Biochemist: A proline sits where a loop turns into a helix on our target, a DUF4174 domain-containing protein from Methylobacterium. The binder is a nanobody, numbered sequentially rather than by an antibody scheme.

The target is: MARGWRMVGAMLAGVTAAQAAENPLARDRWSSRVLVISAPEPGDPRVVAQRAELDRARAGATERDLVIREAFGDTAEARRLRAALGLPADGFRVVLVGKDGEAKRTGTAPIPADALFETIDAMPMRRGERGR

The starting binder is: EVQLLESGGGEVQPGGSLRLSCAASGFTFSRYFFSWYRQAPGKQREWVSTISPEGITAYAESVKGRFTISRDNAKNTLYLQMSSLRAEDTAVYYCAKYDLDPSGGELGIITYWGQGTLVTVKP

This is the structural model for those sequences.
Amino acid sequence: MARGWRMVGAMLAGVTAAQAAENPLARDRWSSRVLVISAPEPGDPRVVAQRAELDRARAGATERDLVIREAFGDTAEARRLRAALGLPADGFRVVLVGKDGEAKRTGTAPIPADALFETIDAMPMRRGERGR
Amino acid sequence: EVQLLESGGGEVQPGGSLRLSCAASGFTFSRYFFSWYRQAPGKQREWVSTISPEGITAYAESVKGRFTISRDNAKNTLYLQMSSLRAEDTAVYYCAKYDLDPSGGELGIITYWGQGTLVTVKP
């Protein structure tokens, strides 16, 4: 009996997209995949580790239209990004957001670049980009 | 036992320079993240800079362009080169070693602190 949660998931994603004017990720929809990195401060070693993963794999990230958005401290932008994705202000979180604006993968530790790329490469939209 | 010992603090005039050192022992230095923090009298501890095992650096906005974090893995030593010092840089400076703990809760890290070294920038 797993019928109800699929409908709820679709409704929540639709509501988030319908509020695109207040959603800081709306500008990325249909053009970029986004890795959102949230932490209390930019010096968190998990933030530095996650950025290092993507810097080392820059070509692969560029090929997949993957960009980074950051939510640090208590700025208005950080609060909006966290609210859009349901993230806490006092912990480390990383979220891969697809071009459709939906969260595809969430982590409480840095995600290796290959794992991010495997997740992206499994998406139907990614296959269409490569001519499928 | 993890040991972190800061040195190099002292009094300096505005615009001056200091180099802080953090001598580390009791673990494989080259494998870990390190940071500098500072705490001014009556204030909360403030993040200054972080360096990864690979040498990737990050800085607080208030010190960018003036402070440089570095590491010497052969000497098991972390450094903070401070230049263009200002009165607001007066603080006790601490080095910190991190263990990343992916099973940990919201903070998910274990932090070891040194005892600190005092930097005083004269008004």

How do they meet?

Structural biologist: Every structure and binding outcome we discuss is computed, not measured. That proline, target Pro45, lies against binder Phe33 in CDR1 and Tyr98 and Ile109 in CDR3. From the binder's framework, Trp47 covers the target's Glu41 to Gly43 loop, and Tyr37 hydrogen-bonds to target Glu41. Each variant is built on and compared with the best design so far, the reference.

Biochemist: Suppose the binder takes Arg31→Asp in CDR1, with Gly105→Asn and Ile109→Leu in CDR3. What happens?

Structural biologist: Arg31 has no steady partner, Gly105 grazes target Arg46, and Ile109 rests on target Pro45 and Arg46. Predicted binding changes little, so the reference stays. Asp31 remains free, Asn105 brushes target Thr108 and Ala109, and Leu109 only skims target Asp44 and Arg46. Binder Glu106 no longer sits near the like-charged target Asp90, which may offset the looser packing.

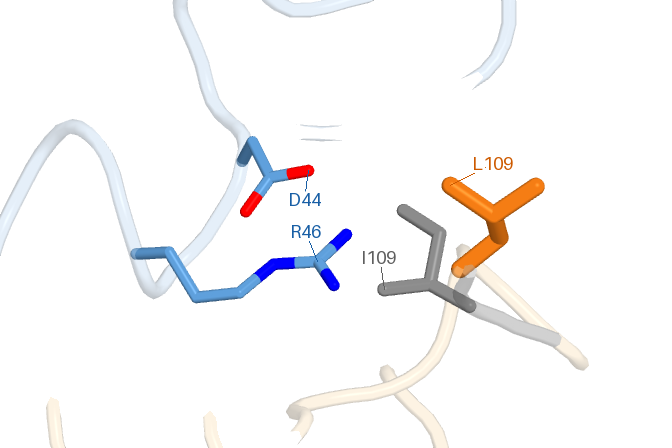
Ile109→Leu beside target Asp44 and Arg46, with the old side chain gray, the new one orange and target residues blue. Here and below, any dashes link polar atoms that lie close in one sampled model; some don't hold up in repeat predictions, and the text doesn't count them.

Biochemist: What is the expected outcome of Ile109→Leu alone, at that contact with target Pro45 and Arg46?

Structural biologist: Probably unchanged binding, and the mutation is not kept. Leucine holds on to Pro45, suggesting that a similar hydrophobic side chain can do the job.

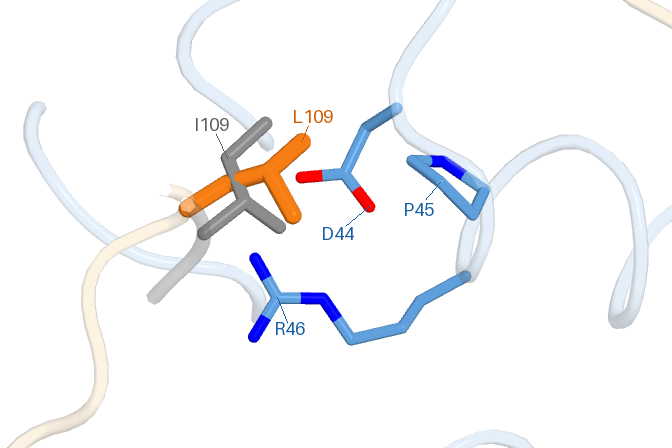
Ile109→Leu with target Asp44, Pro45 and Arg46.

Biochemist: Do Phe33→Pro and Ser35→Met in CDR1, plus Ser52→Arg in CDR2, make a better or a worse binder?

Structural biologist: Phe33 covers target Pro45 and Val48, while the serines lightly touch target Gly43 and Val48, respectively. The prediction is a far worse binder, with no reliable bound arrangement. Proline could distort the backbone, or the larger replacements for serine could crowd the interface; these effects cannot be separated.

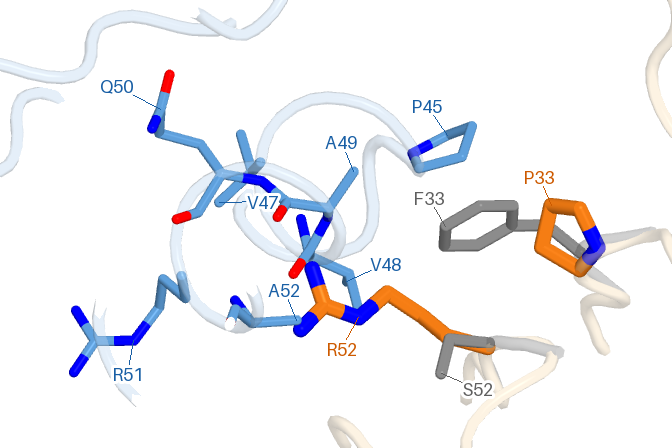
Phe33→Pro and Ser52→Arg overlaid on the reference pose, near target Pro45, Val48 and Ala52.

Biochemist: Suppose we introduce Phe33→Met, Ser52→Ala and, in CDR3, Leu100→Phe.

Structural biologist: Phe33 lies on target Pro45 and Val48, Ser52 grazes that valine, and Leu100 leans on target Arg46. Expect little change, so none is retained. Met33 keeps both partners and adds target Ala49, Phe100 meets target Pro45 and Ala49, and binder Ala52 brushes the target's own Ala52. However, binder Tyr37 and Thr50 lose their hydrogen bonds to the target loop, perhaps cancelling the new packing.

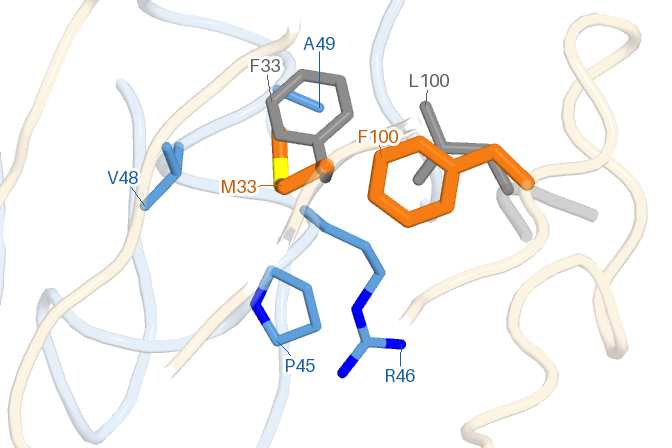
Phe33→Met and Leu100→Phe with target Pro45, Arg46, Val48 and Ala49.

Biochemist: What should we expect from Thr50→Gly in CDR2?

Structural biologist: Thr50 hydrogen-bonds to the backbone of target Gly43 and nestles against that glycine and target Val48. Predicted binding is greatly diminished, and no convincing complex forms. Glycine has neither the hydroxyl nor the methyl, so it probably gives up the bond and the packing together.

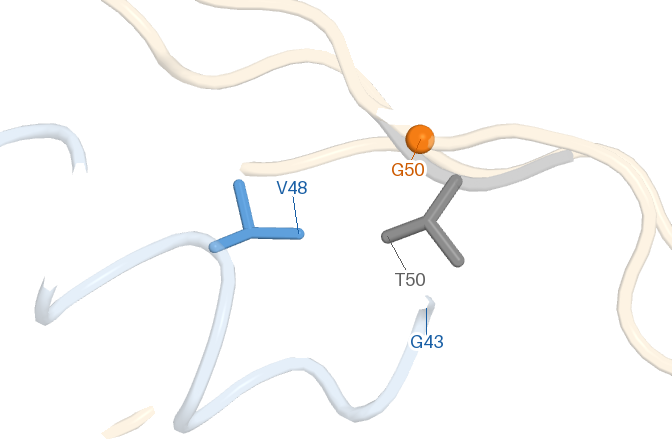
Thr50→Gly with target Gly43 and Val48.

Biochemist: Is the binder better or worse with Ile56→Leu, also in CDR2?

Structural biologist: Ile56 sits against Val48 and Ala52 on the target helix. The variant is predicted to be worse. Its placement is uncertain, so contacts cannot explain why, though leucine's different branching may fit the helix less well.

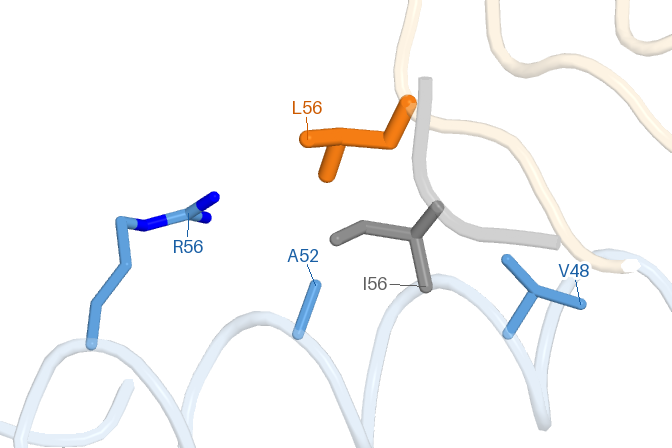
Ile56→Leu with target Val48, Ala52 and Arg56.

Biochemist: Suppose the mutation is Leu100→Ile, where the binder leans on target Arg46. What happens to binding?

Structural biologist: It is expected to weaken, and the binder finds no dependable position. Moving the branch nearer the backbone may spoil the fit against the arginine or alter the shape of CDR3.

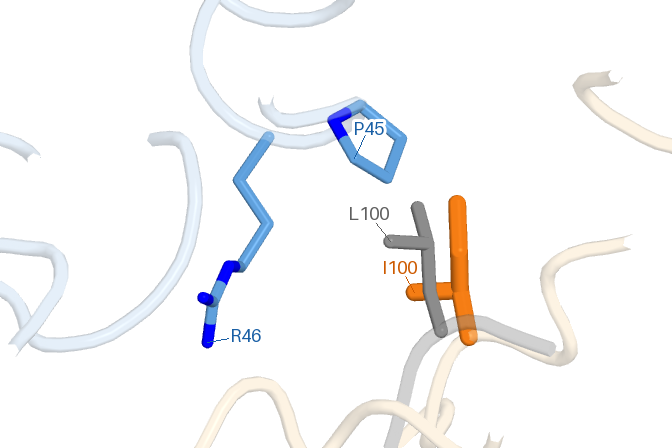
Leu100→Ile overlaid on the reference pose, beside target Pro45 and Arg46.

Biochemist: What is the likely result of Thr50→Gln with the CDR3 mutations Pro102→Gln and Leu107→Met?

Structural biologist: Thr50 bonds to target Gly43, Pro102 has no lasting contact, and Leu107 just reaches target Asp90. Modelled binding falls sharply, without a trustworthy pose. Glutamine may be too long for the threonine's niche, although the CDR3 changes could also contribute.

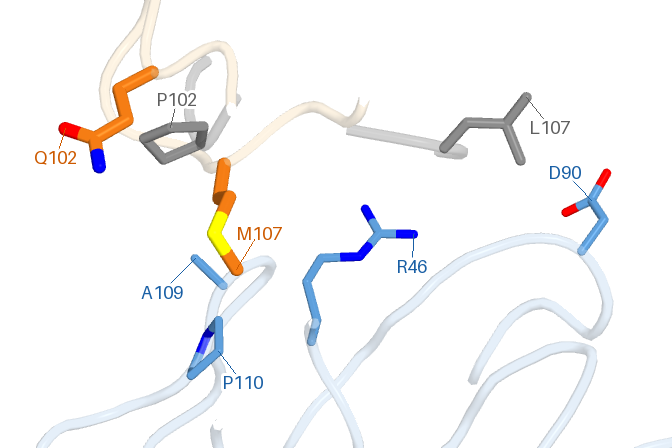
Leu107→Met and Pro102→Gln overlaid on the reference pose, with target Arg46, Asp90, Ala109 and Pro110.

Biochemist: Does Ile109→Glu, facing target Pro45 and Arg46, help or hurt?

Structural biologist: It hurts badly in the prediction, leaving the binding mode unresolved. Glutamate could in principle pair with the arginine, but it probably puts a charge where the proline ring needs a nonpolar neighbour.

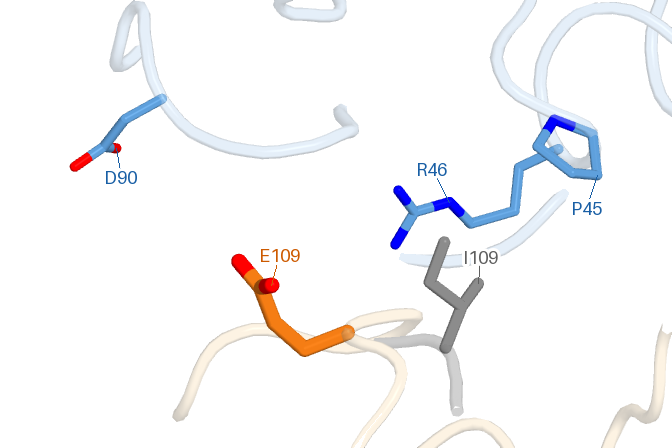
Ile109→Glu with target Pro45, Arg46 and Asp90.

Biochemist: Suppose Phe33→Leu, Ile56→Thr and Tyr98→Trp enter the binder together.

Structural biologist: Phe33 and Tyr98 both meet target Pro45, Phe33 and Ile56 share target Val48, and Ile56 also touches target Ala52. Binding is expected to weaken greatly, with no credible pose. Reshaping so much of the surface facing the helix may ruin the fit, but no single mutation can be blamed.

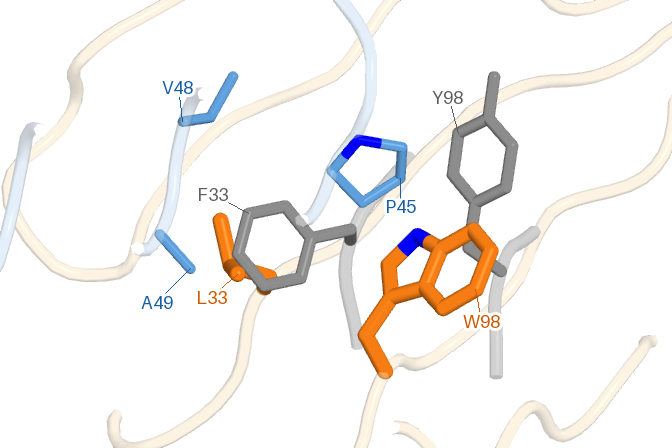
Phe33→Leu and Tyr98→Trp with target Pro45, Val48 and Ala49.

Biochemist: What is the expected outcome of Tyr98→Gly, at its contact with target Pro45?

Structural biologist: Much poorer predicted binding, and no settled complex. Aromatic rings pack well against proline, and glycine likely leaves a gap there while making CDR3 more flexible.

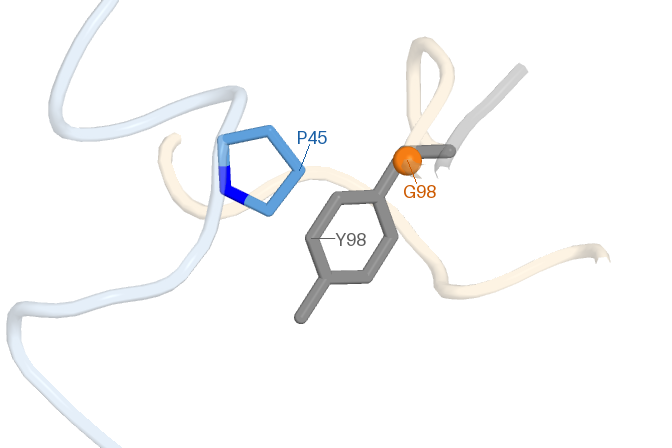
Tyr98→Gly overlaid on the reference pose, beside target Pro45.

Biochemist: Is the binder better or worse with Ile56→Asp, where isoleucine meets target Val48 and Ala52?

Structural biologist: Far better, by prediction, and this variant becomes the reference. Asp56 gives up Val48, keeps Ala52 and forms a salt bridge with target Arg56. That charge pair, unavailable to isoleucine or leucine, probably drives the gain. Binder Glu106 also leaves the vicinity of target Asp90, but it does so in earlier variants without a net benefit.

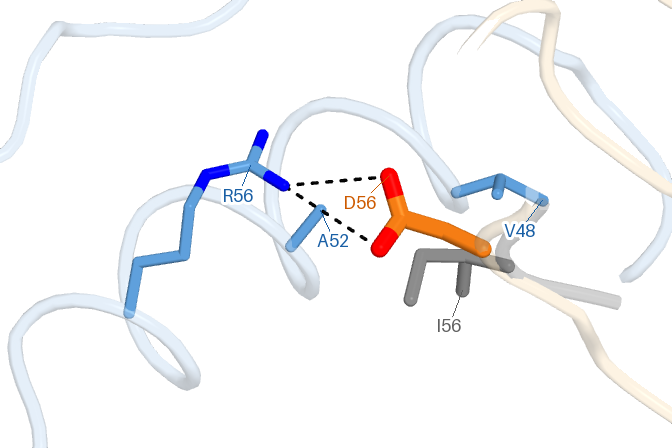
Ile56→Asp with target Val48, Ala52 and Arg56.

Biochemist: Suppose this reference receives Ser35→Gly, Thr50→Asp and Ile109→Arg.

Structural biologist: Ser35 skims target Gly43, Thr50 bonds to its backbone, and Ile109 covers target Pro45 and Arg46. Computed binding drops steeply, and the binder cannot be placed with confidence. Asp50 may bury a charge against the loop, and Arg109 may repel the target arginine.

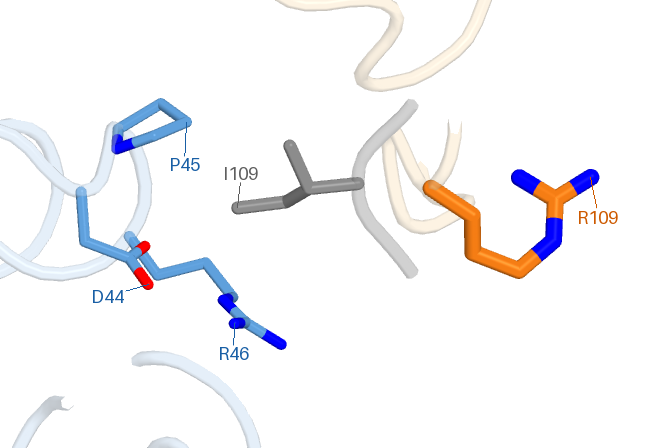
Ile109→Arg overlaid on the reference pose, with target Asp44, Pro45 and Arg46.

Biochemist: What do you expect from Phe33→Leu, Thr50→Gln and Ile109→Gln?

Structural biologist: Between them, the original residues hold target Gly43, Pro45, Arg46 and Val48. Predicted binding is severely diminished, with no clear docking arrangement. Losing an aromatic ring and adding long polar side chains plausibly disrupts the packing, though each mutation's share is unknown.

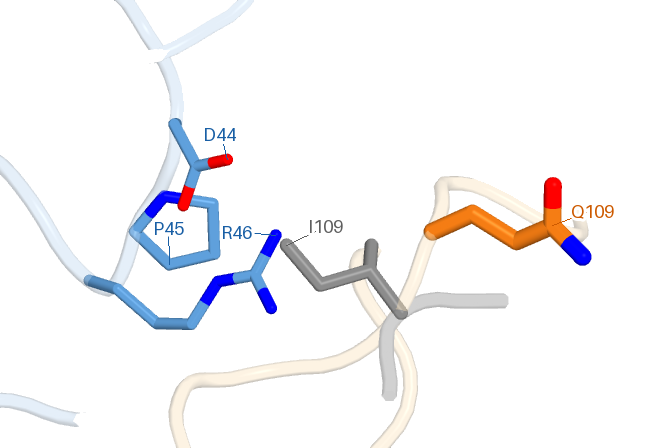
Ile109→Gln overlaid on the reference pose, with target Asp44, Pro45 and Arg46.

Biochemist: With binder Asp56 in place, do Arg31→Asp, Gly105→Asn and Ile109→Leu make it better or worse?

Structural biologist: Here Arg31 and Gly105 lack steady partners, while Ile109 rests on target Pro45 and Arg46. The prediction is a better binder, and all three mutations pass into the reference. Leu109 keeps both partners, Asn105 brushes target Thr108, Asp31 stays free, and binder Leu100 firms up against target Arg46. The same trio is neutral in the starting design, so the salt bridge may steady a pose that can profit from it. The contacts do not reveal which mutation matters.

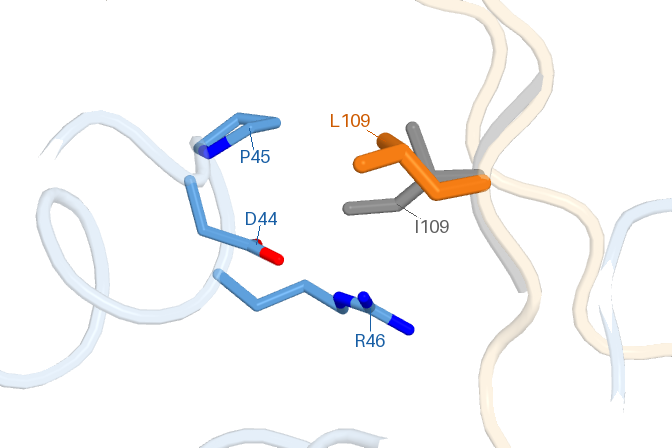
Ile109→Leu beside target Asp44, Pro45 and Arg46.

Biochemist: Suppose we introduce Asp56→Thr, with Ser103→Arg and Ile110→Tyr in CDR3.

Structural biologist: Asp56 touches target Ala52 and pairs with target Arg56; the other two have no stable contact. Binding is predicted to weaken, so the reference stands. The pose shifts: Thr56 meets target Val48, binder Phe33 gains target Ala49, and binder Leu109 loses target Pro45. Arg103 forms a salt bridge with target Glu53 but approaches the like-charged target Arg56, and Tyr110 remains unengaged. The new charge pair apparently fails to make up for the lost one.

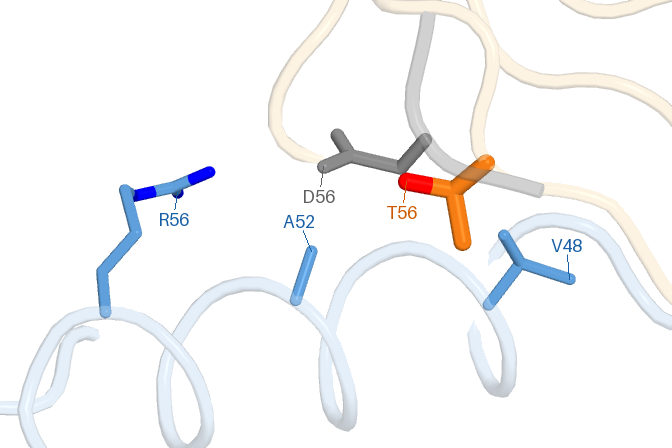
Asp56→Thr with target Val48, Ala52 and Arg56.

Biochemist: Which design comes out best overall?

Structural biologist: The one carrying Arg31→Asp, Ile56→Asp, Gly105→Asn and Ile109→Leu: EVQLLESGGGEVQPGGSLRLSCAASGFTFSDYFFSWYRQAPGKQREWVSTISPEGDTAYAESVKGRFTISRDNAKNTLYLQMSSLRAEDTAVYYCAKYDLDPSGNELGLITYWGQGTLVTVKP

Its predicted binding is far better than the starting design's, with moderate confidence in the interface. Its CDR3 also reaches beyond the helix. Binder Glu106 forms a salt bridge with target Arg93 and touches target Thr108. Binder Leu107 lies against target Arg46 and Ala109, and its backbone hydrogen-bonds to that arginine and to the backbone of target Thr108.

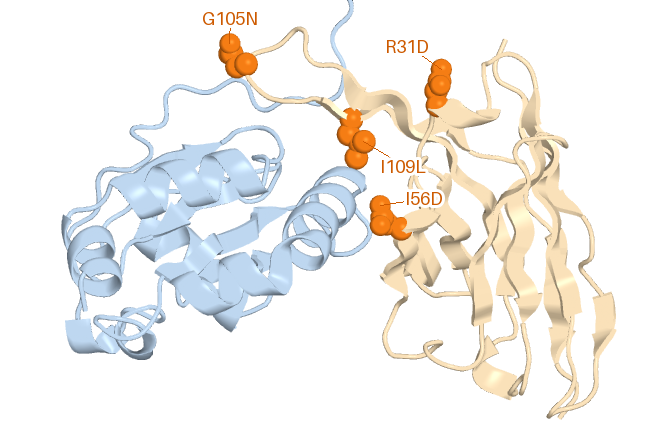
The final complex, with the target pale blue, the binder pale orange and side chains that differ from the start as orange spheres.

Biochemist: So what does this target want from a binder?

Structural biologist: The predictions favor a nonpolar cradle around target Pro45, Arg46 and Val48. On the binder, that means tyrosine at 98, isoleucine or leucine at 109, phenylalanine at 33 and leucine at 100, although Met33 and Phe100 are tolerated together in one variant. They favor small, hydrogen-bonding Thr50 against the target loop, alongside framework Tyr37 and Trp47. The clearest gain comes from aspartate at binder position 56, facing target Arg56.

They disfavor glycine at binder positions 50 and 98, and every variant with a larger residue at 50 or a charged or polar one at 109 fares much worse. Even exchanging leucine and isoleucine is costly at 56 and 100. The pattern they support is to preserve the close packing around the proline and place the complementary charge farther along the helix.